Interviewer: The target is a bacterial drug:proton antiporter, possibly just one domain of it: MSQHPEITVRQIASDDELSACLDIRRVVFIDEQGVSEVEEMDGKEHICDHLIALDGDEAVATSRLNWLDGTKLKIQRVAVLKPYRGSGIGLKMIREAIRIGSERPGIGMVILEAQVSAIGFYEKIGFVAEGPVFMDAGIEHRLMTLPLD

The starting antibody Fv, numbered sequentially along each chain, is: VH: DVQLQESGPSLVKPSQTLSLTCSVTGDSISDDYWSWIRKFPGNRLEYMGYVNDSENLYYNPSLKSRISITRDTSKNQYYLDLNSVTTEDTATYYCANASEEYWGQGTLVTVSA VL: DIVLTQSPATLSVTPGNSVSLSCRASQSVHDFLHWYQQKSHESPRLLIKFSKYLVSGIPSRFSGSGSGTDFTLSINSVETEDFGMYFCQQLTLRSITFGGGTKLEIK

Modelled complex:
Amino acid sequence: MSQHPEITVRQIASDDELSACLDIRRVVFIDEQGVSEVEEMDGKEHICDHLIALDGDEAVATSRLNWLDGTKLKIQRVAVLKPYRGSGIGLKMIREAIRIGSERPGIGMVILEAQVSAIGFYEKIGFVAEGPVFMDAGIEHRLMTLPLD
Amino acid sequence: DVQLQESGPSLVKPSQTLSLTCSVTGDSISDDYWSWIRKFPGNRLEYMGYVNDSENLYYNPSLKSRISITRDTSKNQYYLDLNSVTTEDTATYYCANASEEYWGQGTLVTVSA
Amino acid sequence: DIVLTQSPATLSVTPGNSVSLSCRASQSVHDFLHWYQQKSHESPRLLIKFSKYLVSGIPSRFSGSGSGTDFTLSINSVETEDFGMYFCQQLTLRSITFGGGTKLEIK
């Protein structure tokens, strides 16, 4: 009777799922990292697309997909609940985002602003770090880009 | 510093198309979503829609057969076209960015014969 | 379509007193509700995001509460600059609508 439900990654389909995604962001960014409510919730939540990672019916990770100028997809707000870190969910979400970006006409690039500690993770996927280190919410970051065919 | 300014006619006749321009300075329109909102006499607000590009747009369902929101990134402007207007479309029209942090001053458009 | 009903339509108050403004949604909007202020001849100004989170630069006498269908904006010790219109706005994935507004005026 025991099953290992696989983690499902997809775009959200309801306001309930958006609420679950925002709750994950509150846990990870506000509670754990000390980001202010105003900085974290910037008012674009209902305009951007969102990915949800599900363990059965339980939301365990999320990211926000922000479409820029008709040519770029910016991946933002990547959050994985602590018990699920290191299990490949982050990779699965980033790959799904890249797939979605590659299917939209006109999108030639995926971008993100990686914490310096995560650059190696994104490089293994094919992202290239560029530009200087900059500070965001007290953490060092770099811009990373991935051209799409 | 980001600034938005509406421009267009103050008077439009019934059955015509109302066309407005929002000029944006201090930031590129390529990197955000850009909205139109209107306020009717009697202080009712209506969210009309937003645009980023032709595939990233939203129109209020009550307007979707009549509304078009477009942009020209080379001029850093975005536009409202509202077809087949009636006197019930008389309102103050505002442009705003998607986070609603920056708003234009508003422009009154009267629809009258 | 989601209807937001604000009450009262007009609220008269003496400066220094506290008030509460109500916004009721026709169906649950979770906490996806914002509050705006609009003074005469000005553009709307965002006060509160997600029912209860005060926007930077907004005085702490403003606060919000509620989730689901019933929401409240509270103003402690109303100041003369607070008079004007107040609107709630909901932002669900398929709908963005405003309430009808409450006029806050001097008693």

Designer: Every structure, gain, loss and neutral effect here is a computational estimate, not a measurement.

Interviewer: Is heavy-chain S30->G/D31->G/Y33->F with light-chain L54->S predicted to bind more strongly or more weakly than the starting sequence?

Designer: More weakly. Heavy-chain F33 still rests against target I47, and G30 keeps the backbone hydrogen bond to target D69 but loses the packing there. Heavy-chain R71 also loses its hydrogen bond to D69. The two CDR-H1 glycines may loosen the hold on this target loop, while light-chain position 54 remains peripheral.

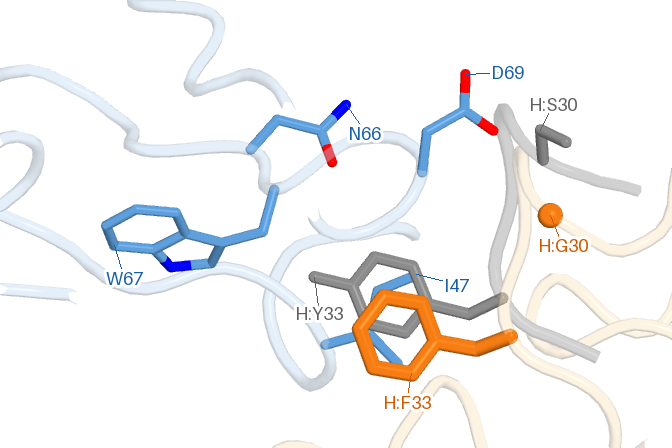
Heavy-chain Y33->F and S30->G near target I47 and D69, with old side chains gray, new ones orange and target residues blue. Each close-up shows one of several predicted models, with close polar atoms joined by dashes; only those that persist from model to model count as bonds in the text.

Interviewer: Do the predictions make heavy-chain N56->Y/S99->T with light-chain F32->L/L54->P worth pursuing?

Designer: No, predicted binding is far worse, with no reliable pose. In the parent sequence, light-chain F32 lies against target D15, L18, S19, L22 and H46, and heavy-chain N56 hydrogen-bonds to target R104. Leucine may cover that broad patch poorly, though the other substitutions could also contribute.

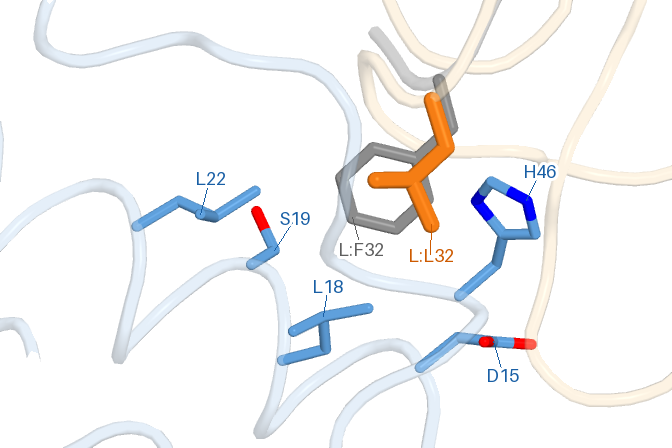
Light-chain F32->L beside target D15, L18, S19, L22 and H46.

Interviewer: What is the computed verdict on light-chain F32->P/Y53->Q/L54->I/L93->G: help, hindrance or neither?

Designer: A large hindrance, and again the complex cannot be placed confidently. Three light-chain side chains that meet the target are replaced: F32 on its helical patch, Y53 on E37, and L93 on S14 and D15. Proline and glycine offer much less surface, which plausibly undermines the fit.

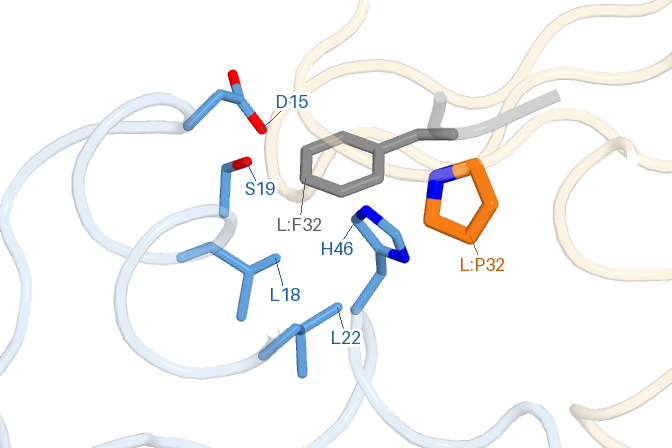
Light-chain F32->P, laid onto the earlier pose, beside target L18, S19, L22 and H46.

Interviewer: Is heavy-chain D31->K a stronger or weaker predicted binder?

Designer: Neither; it is about equivalent. Lysine removes a negative charge near target D69, but only grazes target K44 and L68, and heavy-chain S30 loses its backbone hydrogen bond to D69. Relieving that repulsion apparently brings no net benefit.

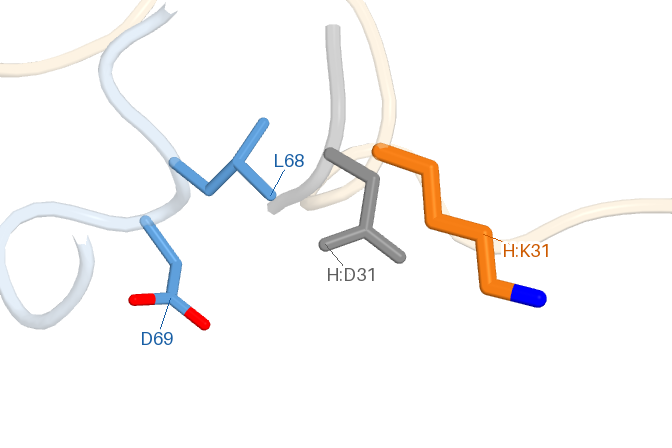
Heavy-chain D31->K near target L68 and D69.

Interviewer: Is heavy-chain S30->F/Y33->T with light-chain D31->V/L93->Y worth pursuing?

Designer: No, it is predicted to bind worse. Light-chain V31 cannot make aspartate's salt bridge to target R26, and heavy-chain F30 only brushes target D69. Heavy-chain T33 still meets target I47, and light-chain Y93 trades packing on target S14 and D15 for I12. A new salt bridge from heavy-chain D53 to target R104 seems insufficient compensation.

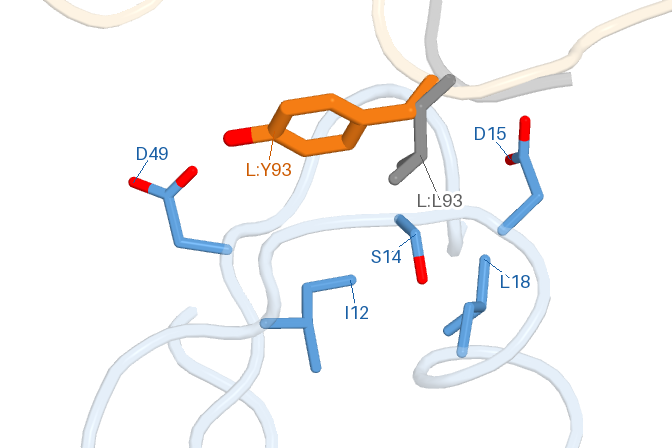
Light-chain L93->Y near target I12, S14, D15 and L18.

Interviewer: Does heavy-chain N52->Q with light-chain V55->L/L91->I help or hinder?

Designer: It helps predicted binding and becomes the parent sequence. Light-chain I91 still packs against target H46, though without the backbone hydrogen bond, and light-chain L93 now joins it. Heavy-chain Q52 only skims target W67, light-chain L55 makes no lasting contact, and heavy-chain S30 lets go of target D69. These contacts do not clearly explain the gain.

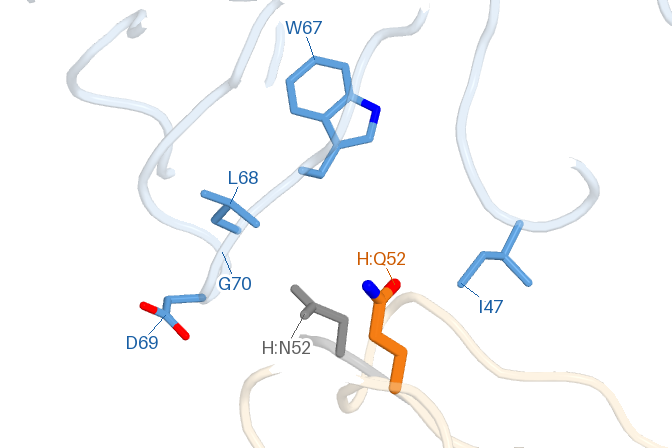
Heavy-chain N52->Q near target W67, L68, D69 and G70.

Interviewer: Is heavy-chain D53->S/A98->E/S99->A with light-chain L33->V stronger or weaker than that parent sequence?

Designer: Stronger in the prediction, so all four substitutions carry forward. In CDR-H3, A99 packs against target K44, where serine merely grazed target D42. Heavy-chain Y33 also reaches K44, and heavy-chain Y50 packs on target H46 and hydrogen-bonds to its backbone. Heavy-chain S53 removes a negative charge near target D69, while heavy-chain E98 and light-chain V33 make no steady contact. A closer fit around K44 and H46 may explain the gain, but no substitution is isolated.

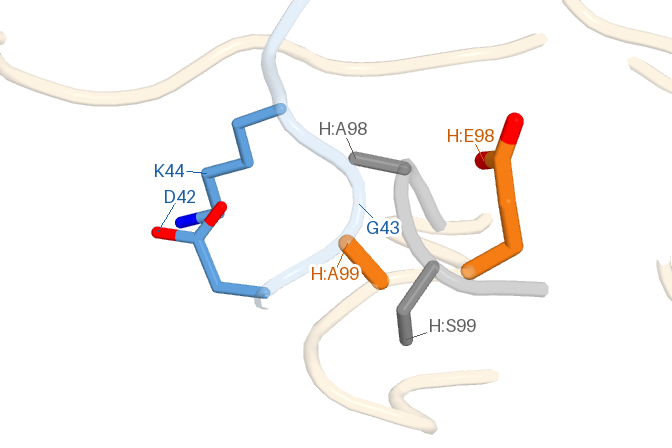
Heavy-chain S99->A and A98->E near target D42, G43 and K44.

Interviewer: Is light-chain H30->Q/F50->W/Y53->E worth pursuing?

Designer: No, predicted binding falls sharply, and no dependable pose emerges. In the parent sequence, light-chain H30 hydrogen-bonds to target D16, F50 sits against target L22 and M41, and Y53 hydrogen-bonds to target R26 while packing on E37. Tryptophan may crowd its site, and glutamate may repel E37.

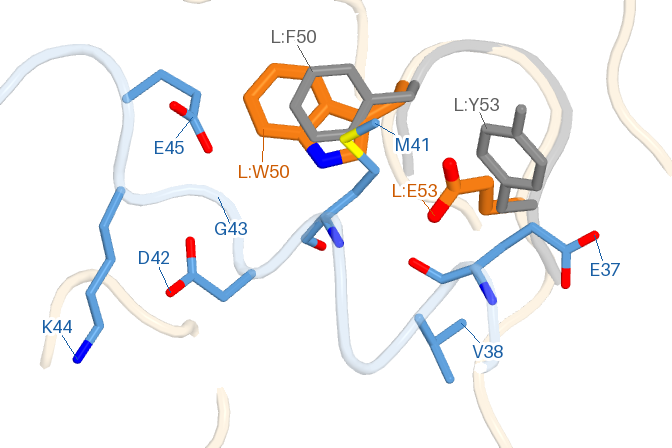
Light-chain F50->W and Y53->E, laid onto the earlier pose, near target E37, V38 and M41.

Interviewer: What is your verdict on heavy-chain E101->D?

Designer: A predicted help, giving the new parent sequence. Neither residue steadily touches the target. Elsewhere, heavy-chain D31 gains packing on target L68, and heavy-chain E55 loses its salt bridge to target R104. The shorter side chain might adjust CDR-H3 indirectly, but the contacts leave the cause open.

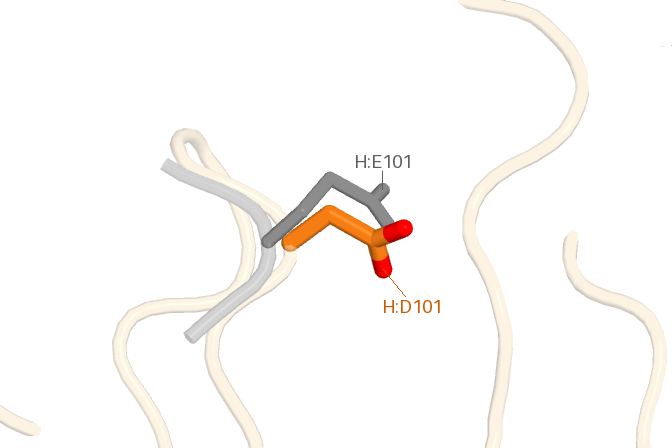
Heavy-chain E101->D, with no target residue close enough to draw.

Interviewer: Is heavy-chain E98->L/A99->S/E100->K stronger or weaker?

Designer: Much weaker, by prediction. Heavy-chain E100 forms a salt bridge with target K44; lysine reverses the charge and loses the contact. S99 keeps target G43 but loses K44, L98 makes no steady contact, and heavy-chain Y33 and Y50 both release target H46. The charge reversal is a likely cause, though it is not tested alone.

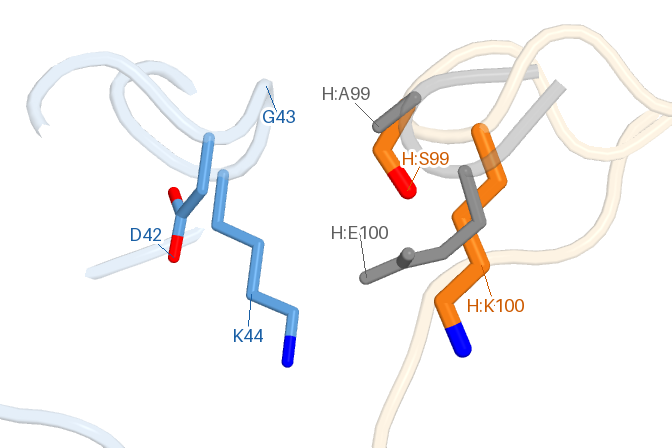
Heavy-chain A99->S and E100->K near target D42, G43 and K44.

Interviewer: Is heavy-chain Y50->F/A99->V with light-chain F50->L worth pursuing?

Designer: No, modelled binding is worse. Heavy-chain F50 keeps its packing on target H46 and I47 but lacks the hydroxyl that bonds to the H46 backbone. Heavy-chain V99 keeps alanine's contacts. Light-chain L50 holds target M41 but loses G43, and light-chain K49 loses its hydrogen bond to target V38. The missing hydrogen bonds may account for the drop.

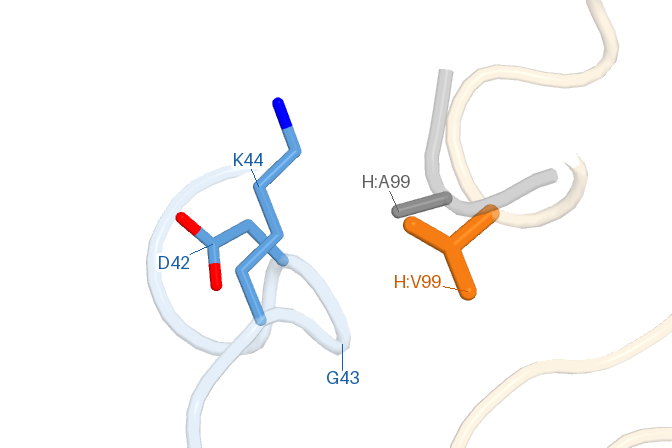
Heavy-chain A99->V near target D42, G43 and K44.

Interviewer: Is heavy-chain Y33->F/S53->G with light-chain L93->N a help or a hindrance?

Designer: A large predicted hindrance, leaving no trustworthy pose. In the parent sequence, heavy-chain Y33 spans target K44, H46 and I47, heavy-chain S53 meets target D69, and light-chain L93 covers target I12, S14, D15 and L18. Polar asparagine probably suits that partly hydrophobic patch poorly, though the lost heavy-chain hydroxyls may matter too.

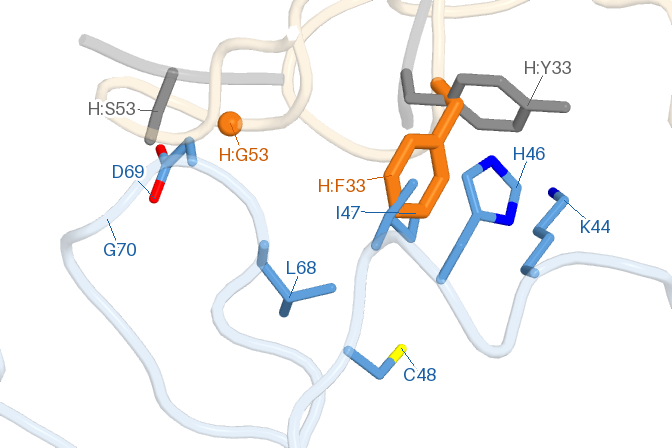
Heavy-chain Y33->F and S53->G, laid onto the earlier pose, near target K44, H46, I47 and D69.

Interviewer: Is heavy-chain Y50->A with light-chain D31->N/F32->R stronger or weaker?

Designer: Far weaker in the prediction, with the binding arrangement uncertain. Alanine removes the heavy-chain ring against target H46 and I47. In the light chain, asparagine removes the charge paired with target R26, and arginine puts a charge where phenylalanine covers target L18 and L22. Any of these could be costly.

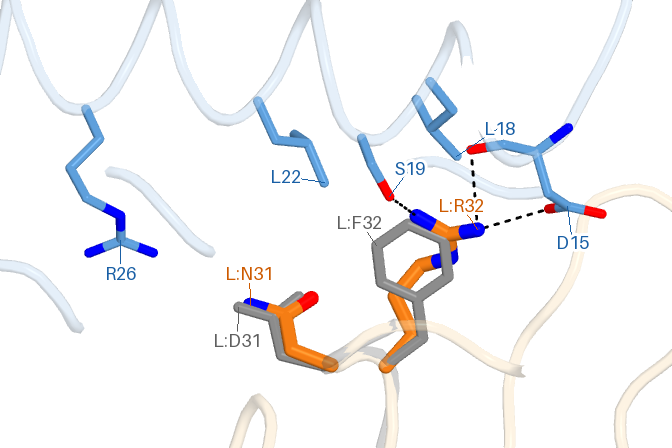
Light-chain F32->R and D31->N near target L18, L22 and R26.

Interviewer: Is heavy-chain D31->E/S53->F with light-chain F50->V/L54->Y worth pursuing?

Designer: Not for predicted binding, which is about unchanged, so the parent sequence stays. Heavy-chain E31 gains a salt bridge to target K72 while remaining near D69, and heavy-chain F53 spreads across target W67 through G70. Light-chain V50 gives up the packing on target M41 and G43, and Y54 stays peripheral. Gains and losses may cancel.

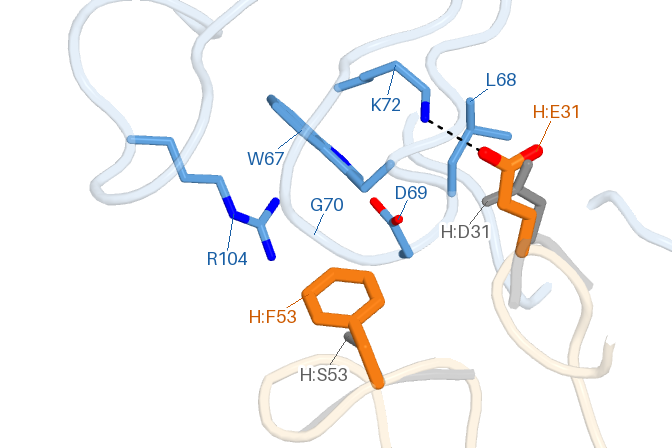
Heavy-chain S53->F and D31->E near target W67, L68, D69, G70 and K72.

Interviewer: Which design is best overall?

Designer: The one combining heavy-chain N52->Q/D53->S/A98->E/S99->A/E101->D with light-chain L33->V/V55->L/L91->I. It is predicted to bind far better than the start, with a confidently modelled interface: VH: DVQLQESGPSLVKPSQTLSLTCSVTGDSISDDYWSWIRKFPGNRLEYMGYVQSSENLYYNPSLKSRISITRDTSKNQYYLDLNSVTTEDTATYYCANEAEDYWGQGTLVTVSA VL: DIVLTQSPATLSVTPGNSVSLSCRASQSVHDFVHWYQQKSHESPRLLIKFSKYLLSGIPSRFSGSGSGTDFTLSINSVETEDFGMYFCQQITLRSITFGGGTKLEIK

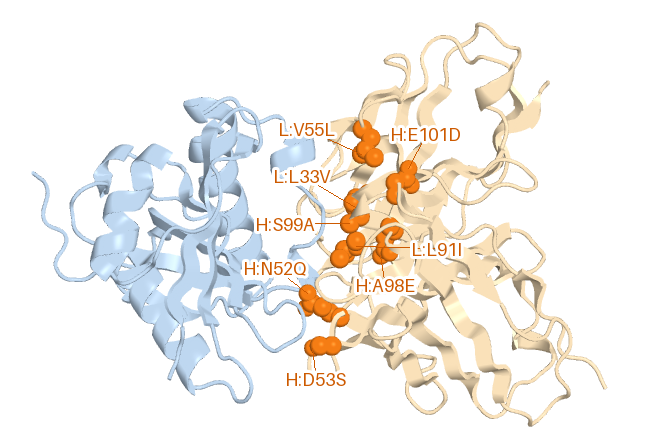
The final complex, with the target pale blue, the binder pale orange and side chains that differ from the start as orange spheres.

Interviewer: What does this target want from a binder?

Designer: The predictions favor aromatic and hydrophobic cover on two regions. Light-chain H30, F32 and L93 cover the target stretch from I12 to L22. Heavy-chain Y33 and Y50, small heavy-chain A99 and light-chain I91 surround target K44, H46 and I47, with Y50's hydroxyl bonding to the backbone. Alongside, light-chain Y53 rests on target E37 and M41. The predictions also favor acidic partners for the target's basic residues: heavy-chain D32 and E100 for K44, and light-chain D31 for R26.

They disfavor designs that remove those charges or replace light-chain F32 or heavy-chain Y33 or Y50, although that evidence comes from combined substitutions. Heavy-chain position 31 tolerates either charge, and extra contacts around target D69 do not guarantee better predicted binding.